# Mutations in a nanobody directed at a bacterial VOC domain-containing protein

The surface covered by the nanobody, on a bacterial VOC domain-containing protein, consisted mainly of a helix bearing both charged and nonpolar side chains and a neighboring loop that ran from a partly hydrophobic stretch into a cluster of aspartates. Nothing was tested at the bench, and all structures and binding outcomes described here were computed.

Target sequence: MQIGHIELFVTDTAQARQFYEDVLGLEVTAVQGNGQFIWLKLADTEILLRPGLESPFISAYDQATAGLVLYTDNIDQTARTLARRGLKFQVNDGDDDCLTFTDPDGHWFQLVNPEDH

Starting nanobody: EVQLVESGGGLVQAGGSLRLSCVASGIIDGFGGAAWYRQPPGNERDWVATIIGKRELYADSVKGRFTVSRDNAKNTLYLQMNSLEPEDTATYYCWDLRNKIWGQGTLVTVSS

Modelled complex:
């Protein structure tokens, strides 16, 4: 078996689309359900944004129940591009060098160069 | 309560230098991560630089001219601005990544 796609439950699909398309730069591949279901492509992975309930606020990546790790070959260039587009990185309690952030609904991401793992 | 206060702004001629400071109150162990933004007159607030751990990130327009740094013993974020250009004229704001708060801003004016 394999992962077919990832579903992210969001409280406002239009707001979430703006983040994924305009800030993360993901391609929208399909829109369904009167705009409530948004398909996005991230390399070979498909992501579905779909309506969901508000989740409890989690203040740090290592406290989340799930995290999505985004690979990049040039972490500094990717991080600069995202910051220019309005992404605000978030940090834990200390001198953590990890580049973590959330979408508007609190889904956690980490930006990583896989050669540095 | 965490509060951020920027200082060090002023009028400078093109080619000059300024050092901005952002002092944080209520932070126990200093800045974990922080950023500088600027708002040119009549425009939106633009990202300038970010420091997270040992990583320093710069907008293309300031790379090589500006340096972000911090002194966590003093709870202070710095922006060293060299080779200033009239296009650098803006109100500069610090942003604390952990507490998600802005400072009040400090005005930098670069004259020809």

Residues were numbered sequentially along each chain, without an antibody numbering scheme. Mutations always refer to the binder, and each variant was built on the best design so far and compared with it.

## 1. K54R + R55E + R98N

Once K54R + R55E + R98N was introduced, the binder was predicted to grip far more loosely than the starting design, and it was set aside. In CDR2, K54 had made a backbone hydrogen bond to target D97, while R55 had lain against target I75 and L99 and formed a salt bridge with D76. R98, in CDR3, had only grazed the loop. The variant could not be placed reliably. Glutamate at 55 might have repelled D76, but no mutation was isolated.

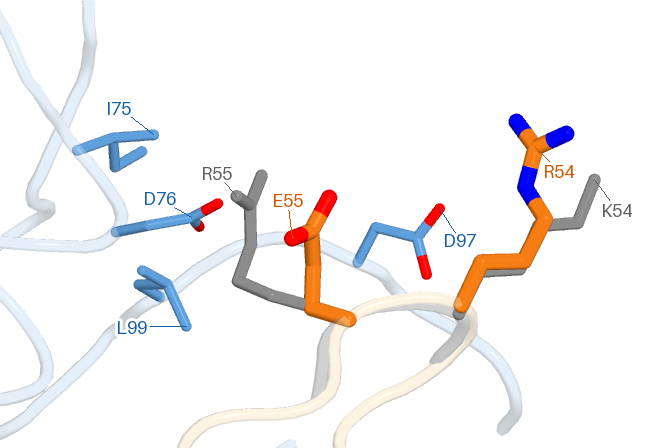
R55E and K54R overlaid on the earlier pose near target I75, D76, D97 and L99, with old side chains in gray, new ones in orange and target residues in blue. Here and below, any dashes link polar atoms that lie close in one sampled model; a bond that most other predictions lack is treated as absent in the text.

## 2. G53H

The G53H form was predicted to hold the target less tightly and was dropped. This CDR2 glycine had skirted target D95, D96 and D97, and histidine left the binding mode uncertain. Its ring may have lacked room beside the acidic cluster.

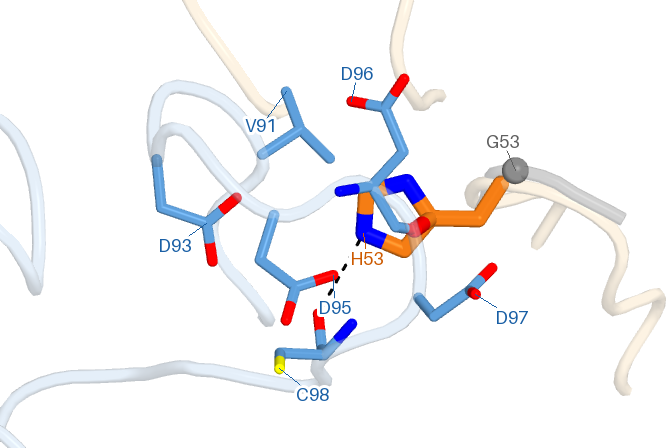
G53H beside target D95, D96 and D97.

## 3. Y58D

When Y58D was modeled, the complex was stabilized, and the variant became the best design so far. Both tyrosine and aspartate at this CDR2 position only brushed target R80, and binder I52 lost its packing on target L99. The contacts thus did not explain the gain, although a negative charge near R80 may have helped.

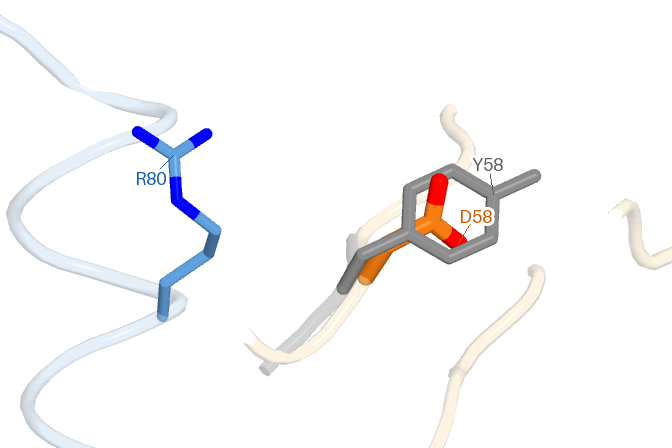
Y58D beside target R80.

## 4. G32K

With G32K added, the binder was expected to grip more tightly than the best design so far, and the mutation was retained. The CDR1 glycine had scarcely reached target V91, whereas lysine packed on target D93 and formed a salt bridge with D95. Binder I52 also gained contact with V91. A long, positive side chain appeared well suited to the acidic loop.

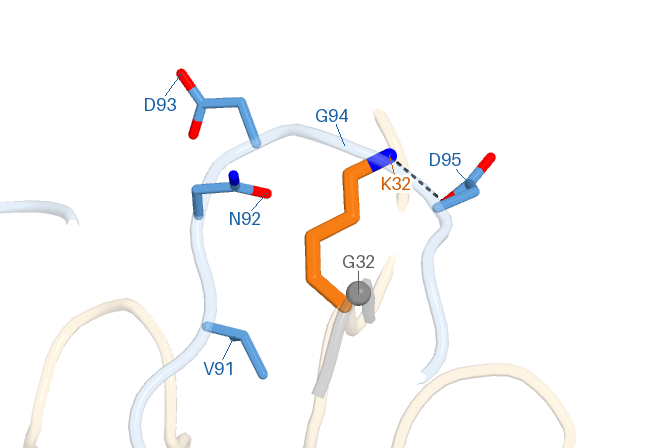
G32K with target V91, D93 and D95.

## 5. G53R

The G53R form had a much weaker predicted grip and was rejected. Where glycine had made little contact, arginine packed along target D95 to D97, formed a salt bridge with D95 and hydrogen-bonded to the G94 backbone. Binder K54, however, lost its backbone hydrogen bond to target D97. The new contacts did not explain the decline. Taken with G53H, it suggested that this position needed the small size or backbone freedom of glycine.

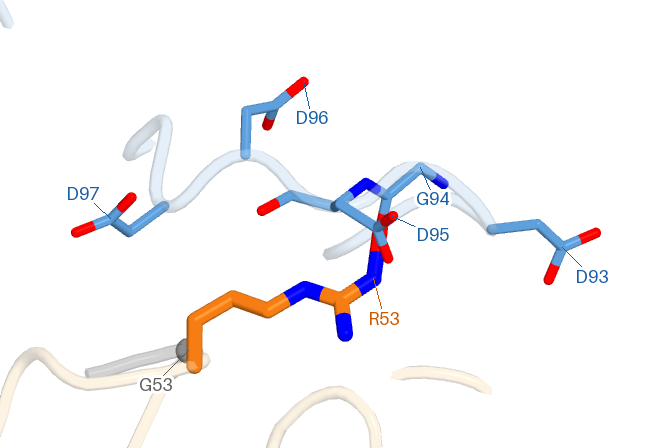
G53R against target G94, D95, D96 and D97.

## 6. K32A + L57H + R98N

Modeling K32A + L57H + R98N greatly destabilized the complex, and none of the mutations was kept. Binder K32 and R98 had by then formed salt bridges with target D95 and D93, respectively, while L57 in CDR2 had rested on helix residues D76, A79 and R80. No dependable pose remained. Losing positive charge at the loop and disturbing the helix contact could each have contributed.

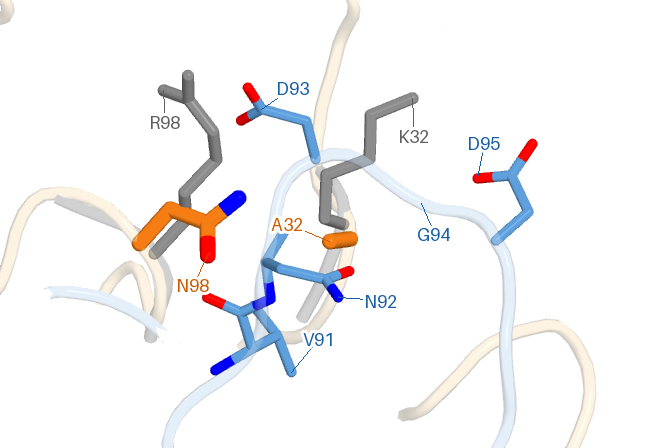
K32A and R98N overlaid on the earlier pose beside target V91 to D95.

## 7. R55G

Once R55G was made, the computed grip was far looser, so arginine stayed. R55 had paired with target D76 and packed on target L99, linking the helix and the loop. Glycine could supply neither the charge nor the reach, and the binder had no well-defined placement. This single mutation pointed to R55 as an anchor.

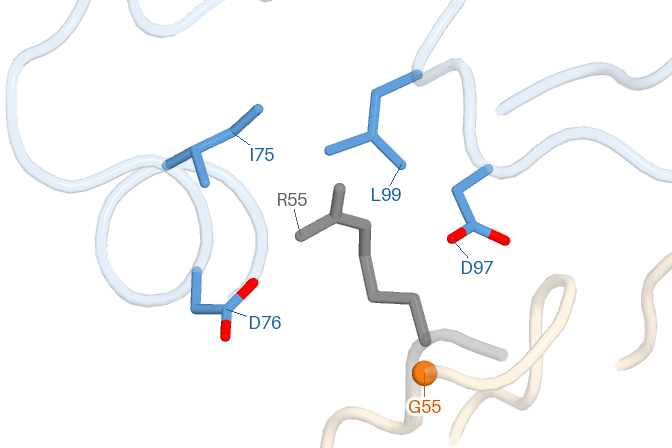
R55G overlaid on the earlier pose near target I75, D76, D97 and L99.

## 8. L97E

The L97E form was predicted to grip about as tightly as the best design so far and was not adopted. Leucine at this CDR3 position had packed on target F89 and V91. Glutamate preserved that packing, presumably through its methylene groups, and added a hydrogen bond to target Q90. Meanwhile, binder K32 switched its salt bridge from target D95 to D93, and K54 lost its backbone hydrogen bond. Gains and losses seemed to balance.

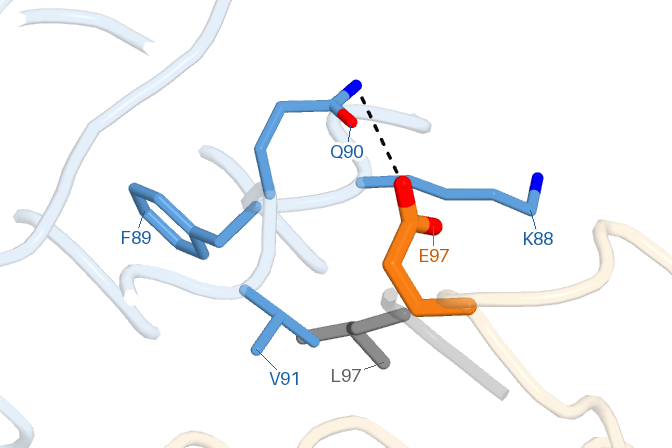
L97E against target F89, Q90 and V91.

## 9. E56I + R98K + N99Y

When E56I + R98K + N99Y was modeled, the complex became more stable, and all three mutations were carried forward. Lysine at 98 kept the salt bridge with target D93 but packed on N92 instead of V91. Binder positions 56 in CDR2 and 99 in CDR3 made no persistent target contact before or after. Binder R55 gained a hydrogen bond to the target D97 backbone. The benefit may have been indirect and could not be assigned to one mutation.

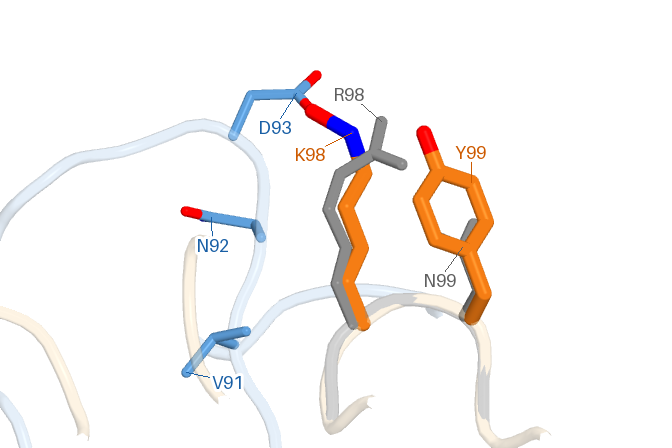
R98K and N99Y near target V91, N92 and D93.

## 10. R55D

After R55D, the binder was predicted to hold on far more loosely, and the variant was discarded. Arginine had engaged target D76, L99 and the D97 backbone, whereas aspartate gave no trustworthy pose. A short acid could have been repelled here, but since glycine also fared badly, the loss of arginine itself was probably enough.

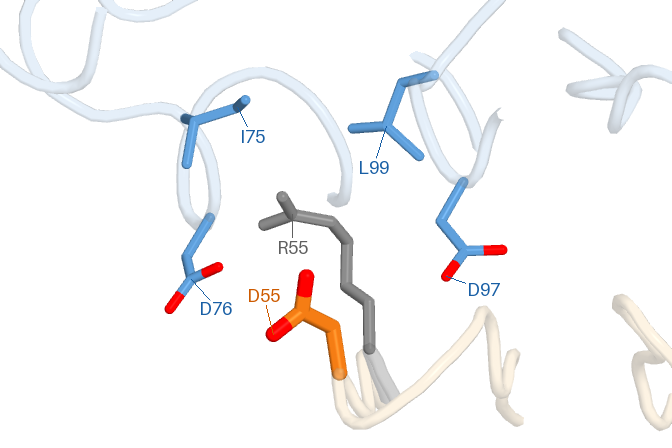
R55D overlaid near target I75, D76, D97 and L99.

## 11. L97D

The L97D form gripped much less tightly in the predictions and was not kept. Aspartate gave up leucine's packing on target F89 and V91 for contact with Q90 and a hydrogen bond to the V91 backbone. Binder K32 lost its salt bridge with target D95, and I52 lost contact with target V91 and D97. Since glutamate had been tolerated, charge alone was an unlikely cause. Aspartate was perhaps too short to cover the hydrophobic patch.

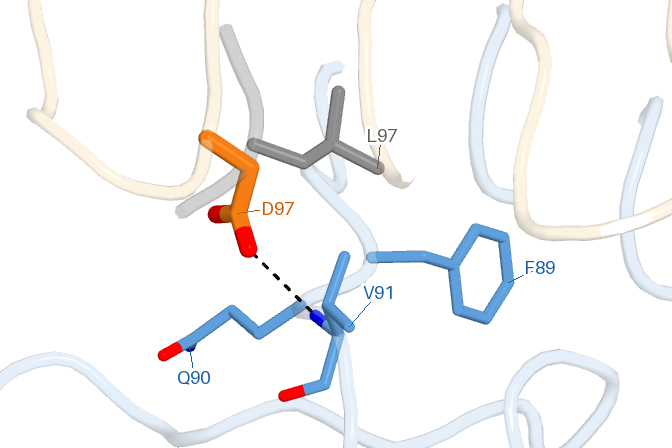
L97D beside target F89, Q90 and V91.

## 12. L57A + D58N + L97I

In the model, L57A + D58N + L97I strongly destabilized the complex, and the best design so far stood. Binder L57 had packed on the helix, D58 had made a backbone hydrogen bond to target R80, and L97 had covered target F89 and V91. The variant's orientation was unresolved. Reduced bulk at 57, lost charge at 58 and altered branching at 97 were all possible causes.

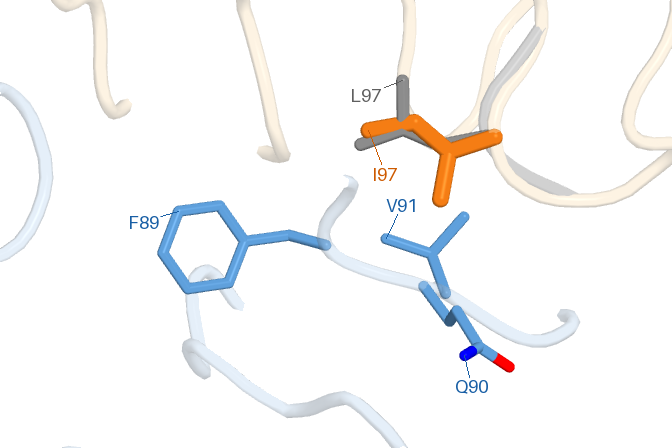
L97I overlaid on the earlier pose by target F89, Q90 and V91.

## 13. G33S

Once G33S was made, the expected grip loosened, and glycine was retained. This CDR1 glycine had only skimmed target V91, and serine did little more, grazing V91 and G94. Binder K32 and K98 gained packing on the loop, but I52 lost V91 and R55 lost its hydrogen bond to target D97. Even a small side chain may have shifted the fit.

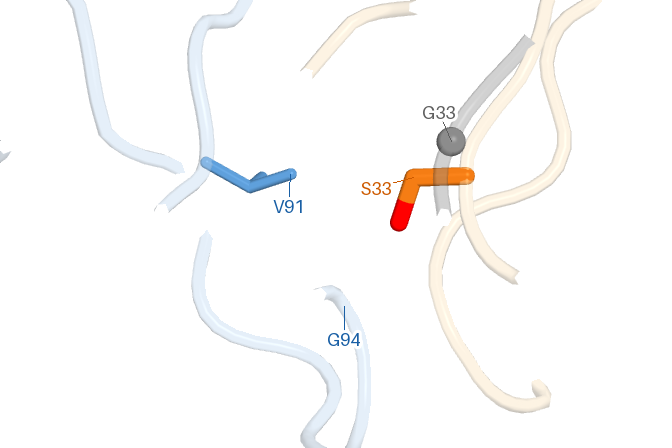
G33S near target V91 and G94.

## 14. I52M + W95Q + L97W

The I52M + W95Q + L97W form was computed to bind far less tightly and was abandoned. Binder I52 in CDR2 and L97 had shared target F89 and V91, while W95 in CDR3 had lain against target K88. No convincing arrangement emerged after these hydrophobic contacts were reshaped together, and the individual effects could not be separated.

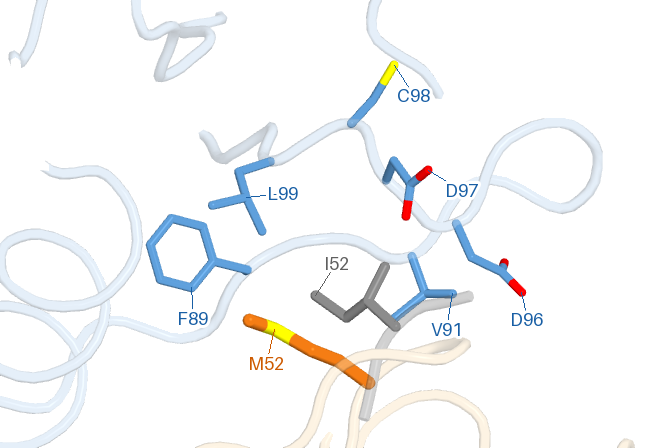
I52M near target F89, V91, D97 and L99.

## 15. G33I

When G33I was modeled, the complex was greatly destabilized, so glycine again remained. Isolating the new contacts was impossible because the binder no longer settled into a reliable pose. Isoleucine might have suited nearby target V91 chemically, but its larger penalty relative to serine suggested a shortage of space.

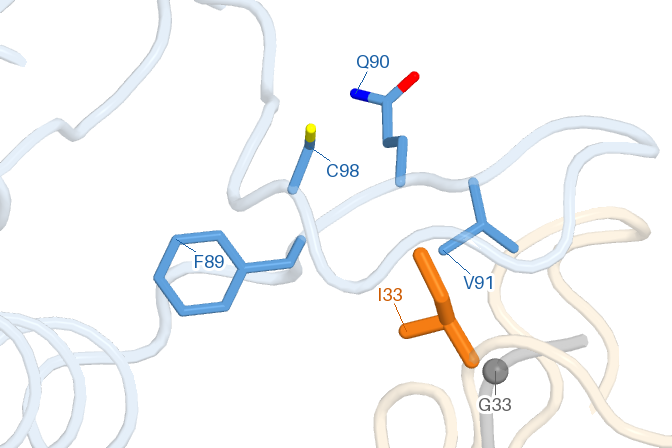
G33I overlaid on the earlier pose near target F89, Q90, V91 and C98.

## 16. I52F

With I52F in place, the predicted grip was far looser, and the mutation was rejected. Isoleucine had packed on target F89, V91 and D97, whereas phenylalanine reached only target L99. Binder R55 lost its contacts with target L99 and the D97 backbone, and K32 lost its salt bridge with D95. The rigid ring apparently fitted poorly and displaced neighboring interactions.

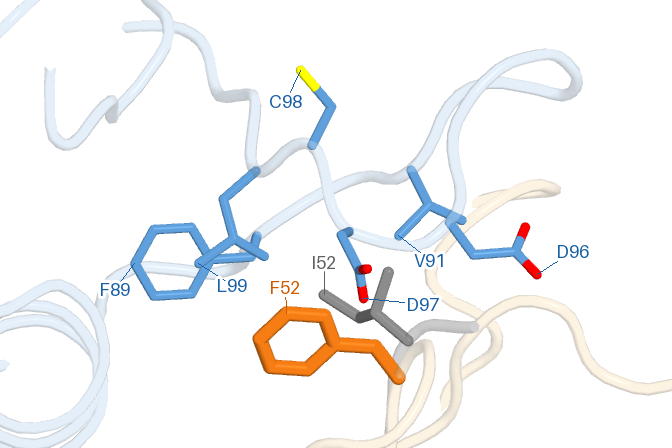
I52F among target F89, V91, D97 and L99.

## 17. L97F

The L97F form was predicted to grip less tightly, and leucine was kept. Phenylalanine maintained packing on target F89 and V91 and extended to K88, while binder G53 gained a backbone hydrogen bond with target D96. However, binder K32 lost its salt bridge with D95, and I52 lost target V91 and D97. The extra bulk may have helped locally at the expense of the surrounding fit.

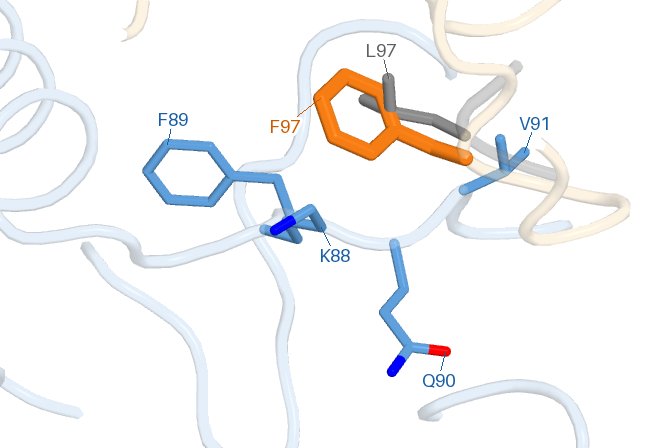
L97F against target K88, F89 and V91.

## The resulting design and the preferences of the target

The best design overall came from variant 9 and carried G32K + E56I + Y58D + R98K + N99Y. It was predicted to bind far more strongly than the starting nanobody, with a confidently modeled interface.

Final sequence: EVQLVESGGGLVQAGGSLRLSCVASGIIDGFKGAAWYRQPPGNERDWVATIIGKRILDADSVKGRFTVSRDNAKNTLYLQMNSLEPEDTATYYCWDLKYKIWGQGTLVTVSS

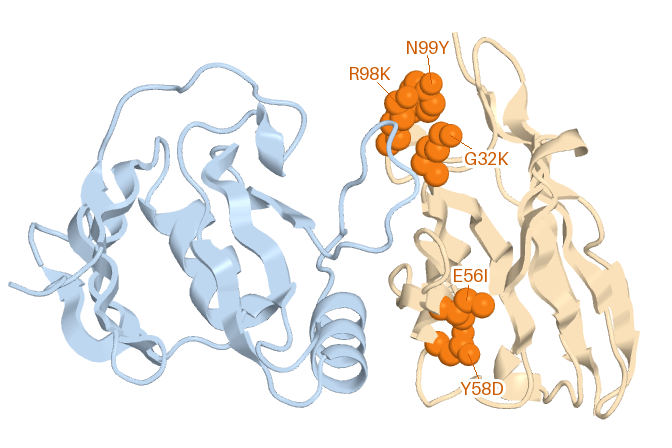
The whole final complex, with the target in pale blue, the binder in pale orange and side chains that differ from the start as orange spheres.

The predictions favored long, positive binder side chains opposite the target's aspartates: R55 at D76, K32 at D95 and lysine or arginine at 98 facing D93. Around target R80 they favored acidic character, with aspartate preferred to tyrosine at binder position 58 and framework D60 forming a salt bridge. Binder W47 and L57 covered the helix, W95 and W102 lay on target K88, and K100 hydrogen-bonded to Q90, although none of these was tested alone.

At target F89 and V91, the predictions favored medium-sized aliphatic side chains, namely binder I52 and L97, with glutamate tolerated at 97. They disfavored phenylalanine at either position, aspartate at 97, removal of R55, and every tested replacement of the binder's glycines at 33 and 53, even one that added a salt bridge.